Scientist: The target is a peptidyl-prolyl cis-trans isomerase from Desulfovibrionaceae, and the site is mostly strands and loops.

Its sequence is: MSTAQTGSEVTIHYTGTLEDGTVIDTSTDKEPVTFVIGENKVFPIVENALVGMSEGEKKTLAIPPEEGFGEHREDMIVKVPETELPDGVEIGAVLRSTTPDGQTALLSVIDITDGNATLDGNHPLAGKTLNFEVELVSVA

The starting minibinder is: QFEFYYFSSAEEFKAFVKKQIKGDYKLEIYAKSVKELEEIMKKRGKESSLFSFFWQLSYDLSNR

Colleague: The structures and binding changes all come from computation on predicted interfaces, not from measurement.

Scientist: Is a binder with Glu28 to Met, Phe54 to Trp and Trp55 to Phe predicted to bind more strongly?

Colleague: No, it appears weaker, with no reliable pose. In the parent sequence, strand residue Glu28 forms a salt bridge with target Arg96, which methionine cannot make. Loop residue Phe54 rests against target Ile24, Phe43 and Phe132, where tryptophan may fit poorly.

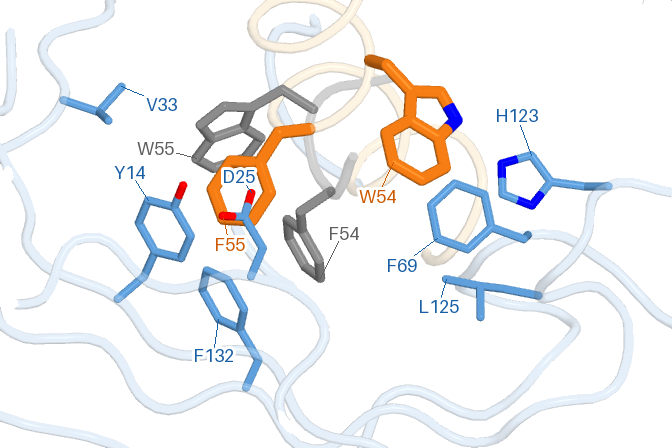
Phe54 to Trp and Trp55 to Phe on the parent's pose, with old side chains gray, new ones orange, and target residues including Tyr14 and Phe132 blue. Dashes in these pictures mark polar contacts in a single prediction; the description keeps to bonds found in a majority of the models.

Scientist: Can Ser33 to Val, Leu50 to Val and Leu57 to Ser out-bind the parent sequence?

Colleague: No, the mutant is predicted to fall short, and its placement is uncertain. Only helical Leu57 has substantial contacts to lose, with target Val42 and Phe43. Small, polar serine would probably cover that hydrophobic patch poorly.

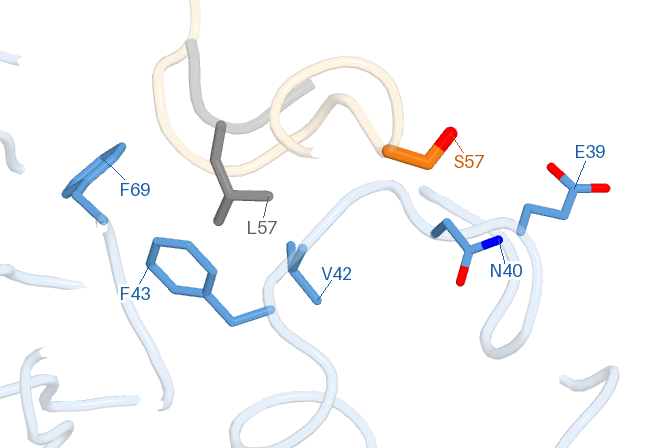
Leu57 to Ser, with target Val42 and Phe43.

Scientist: Do Ala31 to Leu, Ser49 to Glu and Phe53 to Asn improve binding?

Colleague: No, predicted binding worsens, without a dependable structure. Binder Ala31 pairs its backbone with target Val94, and leucine might crowd that pairing. Asparagine also removes the ring lying against target Leu125.

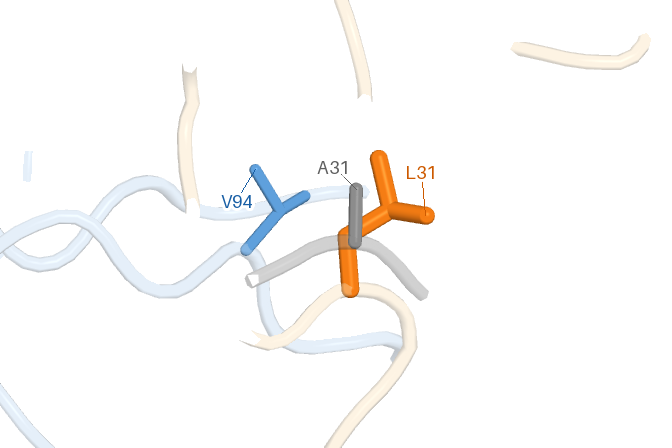
Ala31 to Leu, with target Val94.

Scientist: Is complex formation favoured or disfavoured by Tyr5 to Val, Phe16 to Met and Ala31 to Tyr?

Colleague: Disfavoured, in a prediction that leaves the pose unresolved. Binder Ala31 again grows, while the rings of Tyr5 and Phe16, both against target Thr99, disappear. Either crowding or lost packing could be responsible.

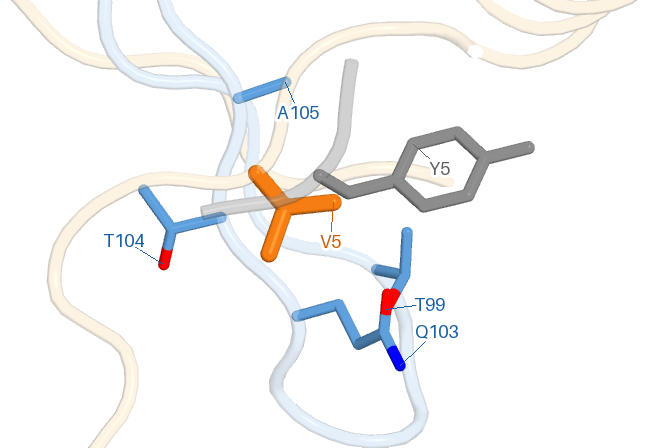
Tyr5 to Val, with target Thr99, Gln103 and Thr104.

Scientist: Are Phe13 to Val, Phe16 to Leu and Phe53 to His a gain, a loss or neutral?

Colleague: Neutral, as modelled. The smaller helix residues keep some packing, Val13 on target Val78 and Leu107, and Leu16 on target Ser97, while His53 has no stable partner. Binder Phe7 picks up target Leu107 and Gly121, perhaps compensating.

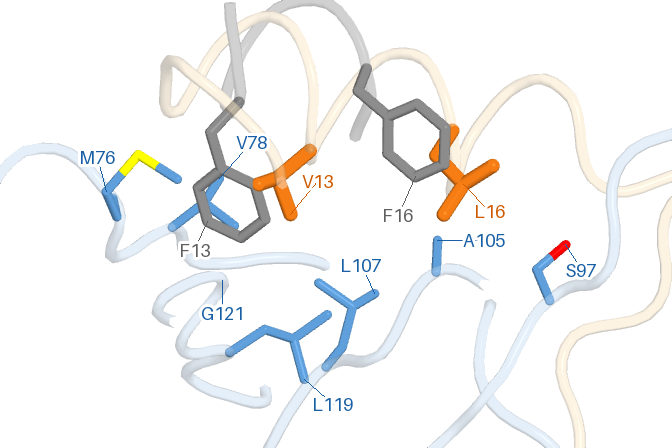
Phe13 to Val and Phe16 to Leu, with target Val78, Ser97 and Leu107.

Scientist: Is the mutant with Tyr30 to Val, Ser33 to Phe and Phe54 to Ala predicted to bind more strongly?

Colleague: No, it appears weaker and cannot be placed reliably. Binder Tyr30 lies against target Arg96 and Leu106, and Phe54 sits among hydrophobic target side chains. Shrinking both plausibly sacrifices packing, though the added bulk at binder position 33 could also matter.

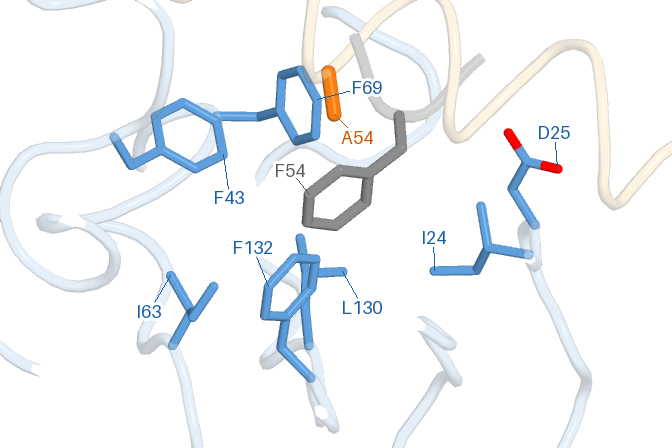
Phe54 to Ala, with target Ile24, Phe43 and Phe132.

Scientist: Can Tyr25 to Gln, Glu28 to Val and Ser52 to Arg beat the parent sequence?

Colleague: No, computed binding falls short, with no clear pose. Valine cannot keep the salt bridge to target Arg96. Arginine might attract target Asp25, but it is much longer than the serine that hydrogen-bonds there.

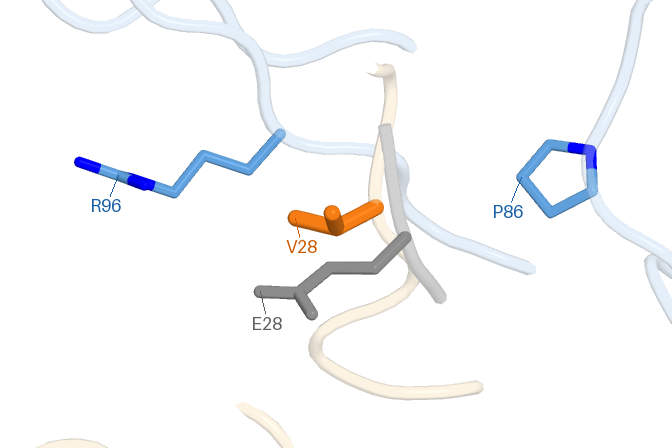
Glu28 to Val, with target Pro86 and Arg96.

Scientist: Does Phe13 to Val alone improve binding?

Colleague: No, it is predicted to be roughly neutral. Valine keeps target Val78 and Leu107 but gives up Met76, Ile77, Leu119 and Gly121. Binder Phe7 again reaches target Leu107 and Gly121, which may explain why such a well-packed ring is dispensable.

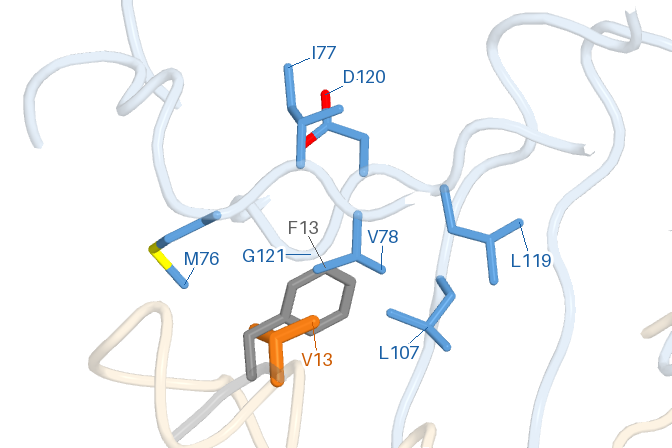
Phe13 to Val, with target Met76, Val78 and Leu107.

Scientist: Do Glu3 to His, Phe7 to Asn and Ile29 to Val favour or disfavour the complex?

Colleague: Neither, in the model, although the pose shifts. Asn7 loses the packing on target Met76 and Ala105, and Val29 keeps target Pro86 but not Val89. Binder Val17 gains target Leu107, but the contacts don't fully explain the tie.

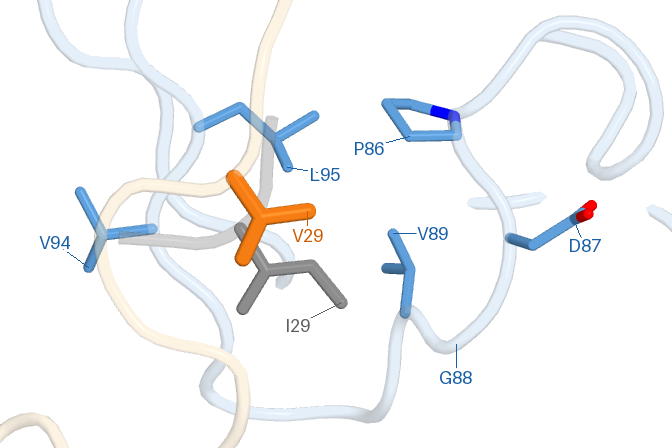
Ile29 to Val, with target Pro86 and Val89.

Scientist: How would you label Lys26 to Met, Leu27 to Phe and Glu28 to Ile: gain, loss or neutral?

Colleague: A predicted loss, without a trustworthy pose. All sit in the binder's strand. The salt bridge to target Arg96 is again removed, and phenylalanine may fit target Leu95 less well than leucine does.

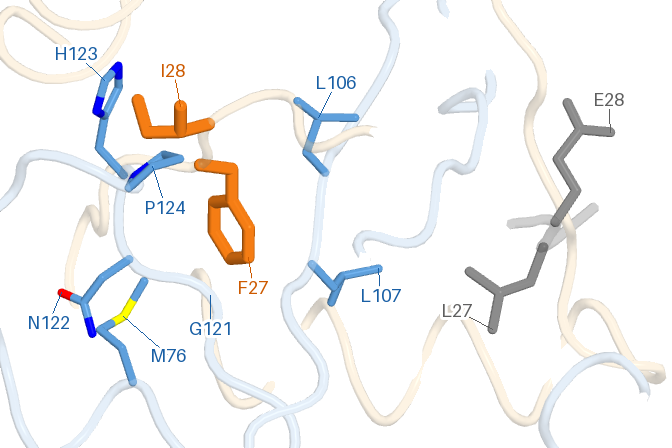
Leu27 to Phe and Glu28 to Ile, overlaid on the parent's pose, with target Leu106, Leu107 and His123.

Scientist: Should Phe7 to Trp, Ile21 to Met and Tyr25 to Met strengthen binding?

Colleague: No, predicted binding is comparable. Trp7 keeps target Met76 and Ala105 and adds Gly121, while Met21 keeps target Val80 and Glu84 and adds Pro81. Met25 only grazes the target. These hydrophobic replacements seem to do the same job.

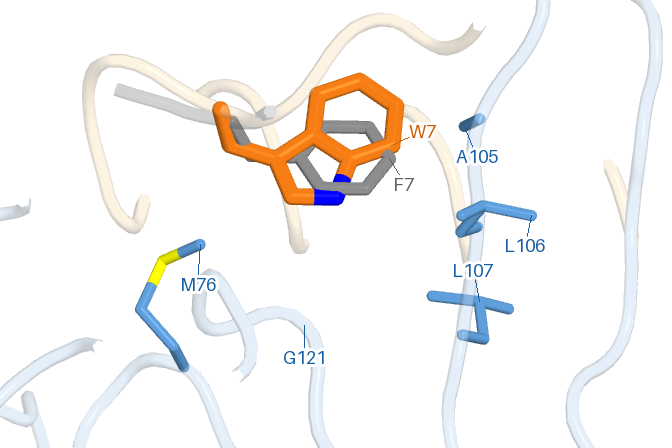
Phe7 to Trp, with target Met76, Ala105 and Gly121.

Scientist: Can the Ala10 to Pro mutant out-bind the parent sequence?

Colleague: No, it ties in the prediction. Proline, often tolerated near the start of a helix, keeps target Asp75 and adds Arg73. Binder Ser8 loses its backbone hydrogen bond to that arginine, possibly cancelling any benefit.

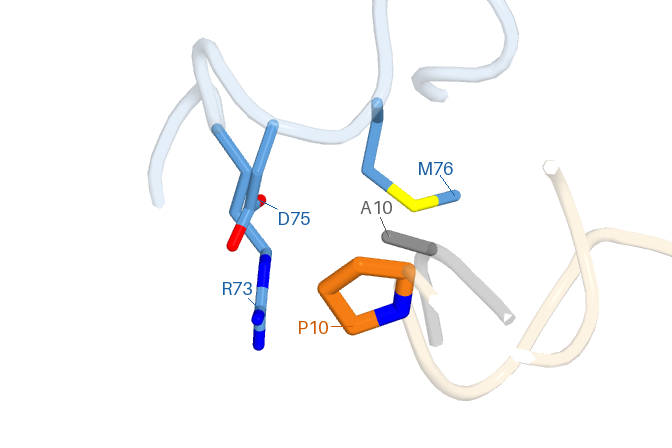
Ala10 to Pro, with target Arg73 and Asp75.

Scientist: Does Gln20 to Ser improve binding?

Colleague: Yes, predicted binding improves greatly, and this mutant replaces the starting design as the parent sequence. Either residue hydrogen-bonds from the first helix to target Ser97. With serine, binder Lys26 gains a backbone hydrogen bond with target Thr98, Tyr25 packs against that threonine, and Val17 reaches target Leu107, although Ser8 loses its bond to target Arg73. The shorter side chain probably lets the binder settle closer and extend its strand pairing.

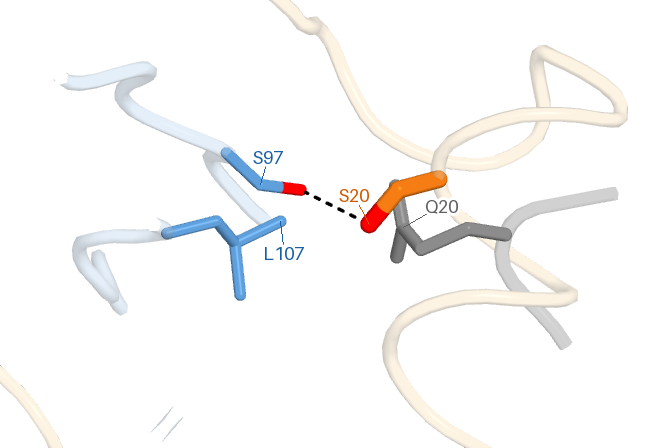
Gln20 to Ser, with target Ser97 and Leu107.

Scientist: Is the complex favoured or disfavoured by Tyr6 to Asn, Phe16 to Ile and Leu57 to Trp?

Colleague: Neither, as computed. Asn6 lets go of target His123, and Ile16 merely brushes target Ser97. Binder position 57, without a steady partner in this parent sequence, now reaches target Leu106, His123 and Pro124, so new aromatic packing may offset what is lost.

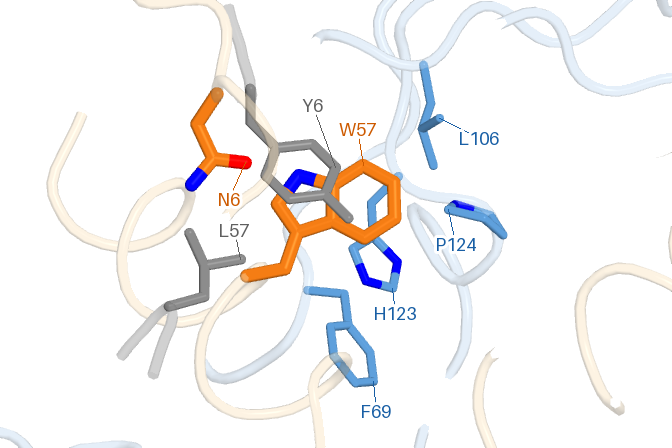
Leu57 to Trp and Tyr6 to Asn, with target Leu106, His123 and Pro124.

Scientist: Gain, loss or neutral for Tyr5 to Phe, Phe13 to Val and Glu38 to Leu?

Colleague: A predicted gain, and all three are carried forward. Phe5 keeps its backbone bond to target Thr104 and adds packing there and on Ala105. Leu38, in the second helix, meets hydrophobic target Ile24, whereas glutamate had no stable contact. Val13 covers less, but binder Val17 gains target Leu119. Since Val13 alone is neutral in the starting design, the other substitutions are likelier contributors, though neither is isolated.

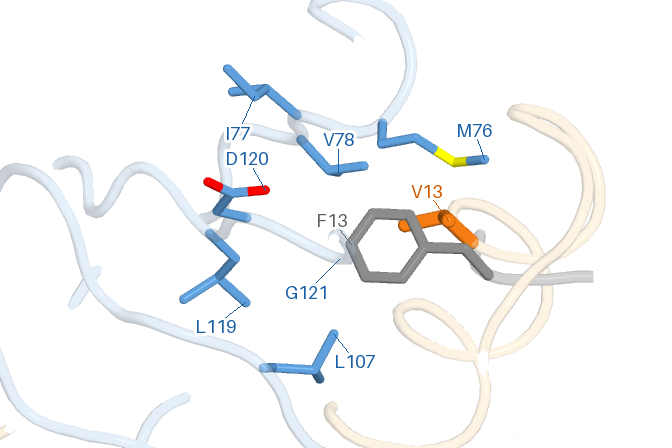
Phe13 to Val, with target Met76, Leu119 and Gly121.

Scientist: Is stronger binding expected from Glu3 to Lys, Ala10 to Pro and Phe51 to Asn?

Colleague: No, it appears comparable. Asn51 abandons the ring's contacts with target Tyr14, Val33, Phe35 and Val42, while the other substitutions change little. A new hydrogen bond from binder Ser49 to the backbone of target Glu31 may partly compensate.

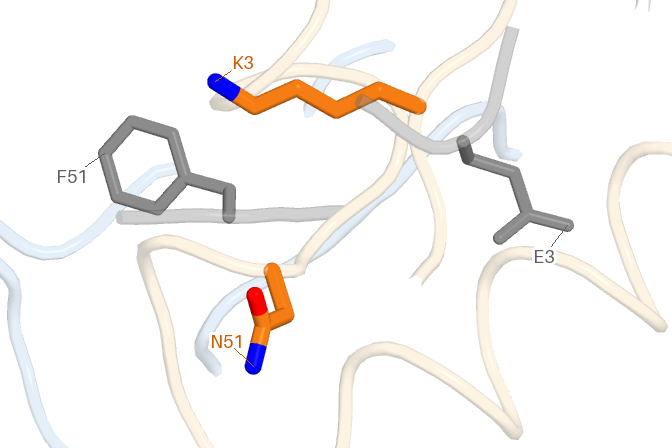
Phe51 to Asn and Glu3 to Lys, with the old binder laid onto the new pose.

Scientist: Can the Asp60 to Phe mutant out-bind the parent sequence?

Colleague: No, the model gives a tie. Neither residue holds the target from this position in the third helix. Nearby, binder Trp55 replaces Phe51 against target Tyr14, suggesting that this loop has alternative arrangements of similar worth.

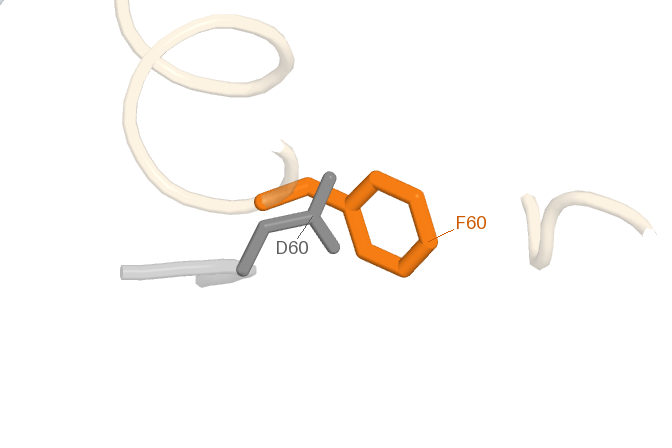
Asp60 to Phe, with no target residue close enough to draw.

Scientist: Which design comes out best overall?

Colleague: The one with Tyr5 to Phe, Phe13 to Val, Gln20 to Ser and Glu38 to Leu. It is predicted to bind far better than the start, with a confidently modelled interface.

Its sequence is: QFEFFYFSSAEEVKAFVKKSIKGDYKLEIYAKSVKELLEIMKKRGKESSLFSFFWQLSYDLSNR

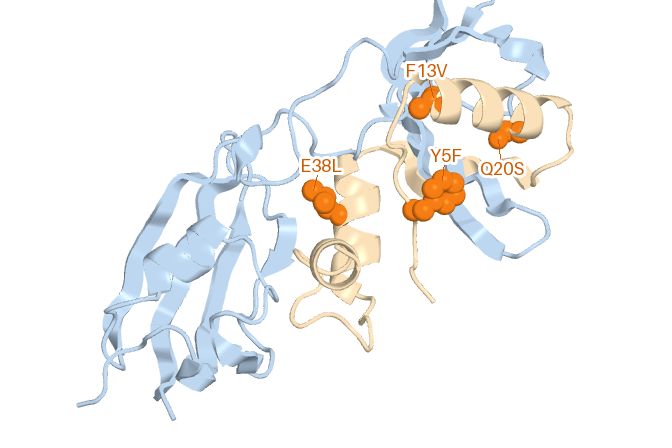
The final complex, with the target pale blue, the binder pale orange and the changed side chains as orange spheres.

Scientist: So what does this target want from a binder?

Colleague: The predictions favour a binder strand, residues 26 to 31, paired with the backbone of target Val94, Arg96 and Thr98, with glutamate at 28 facing the arginine and aliphatic side chains at 27 and 29. The clearest preference is a short hydrogen-bonding serine at binder position 20, facing target Ser97. Hydrophobic packing surrounds this: binder Phe5 on target Ala105, Val17 on target Val78 and Leu107, and Leu38 on target Ile24. Binder positions 7, 13, 16 and 51 can lose their rings at little predicted cost in the combinations seen.

The predictions argue against removing the charge of binder Glu28, enlarging Ala31 or replacing Phe54, though each warning rests on mutants with several substitutions.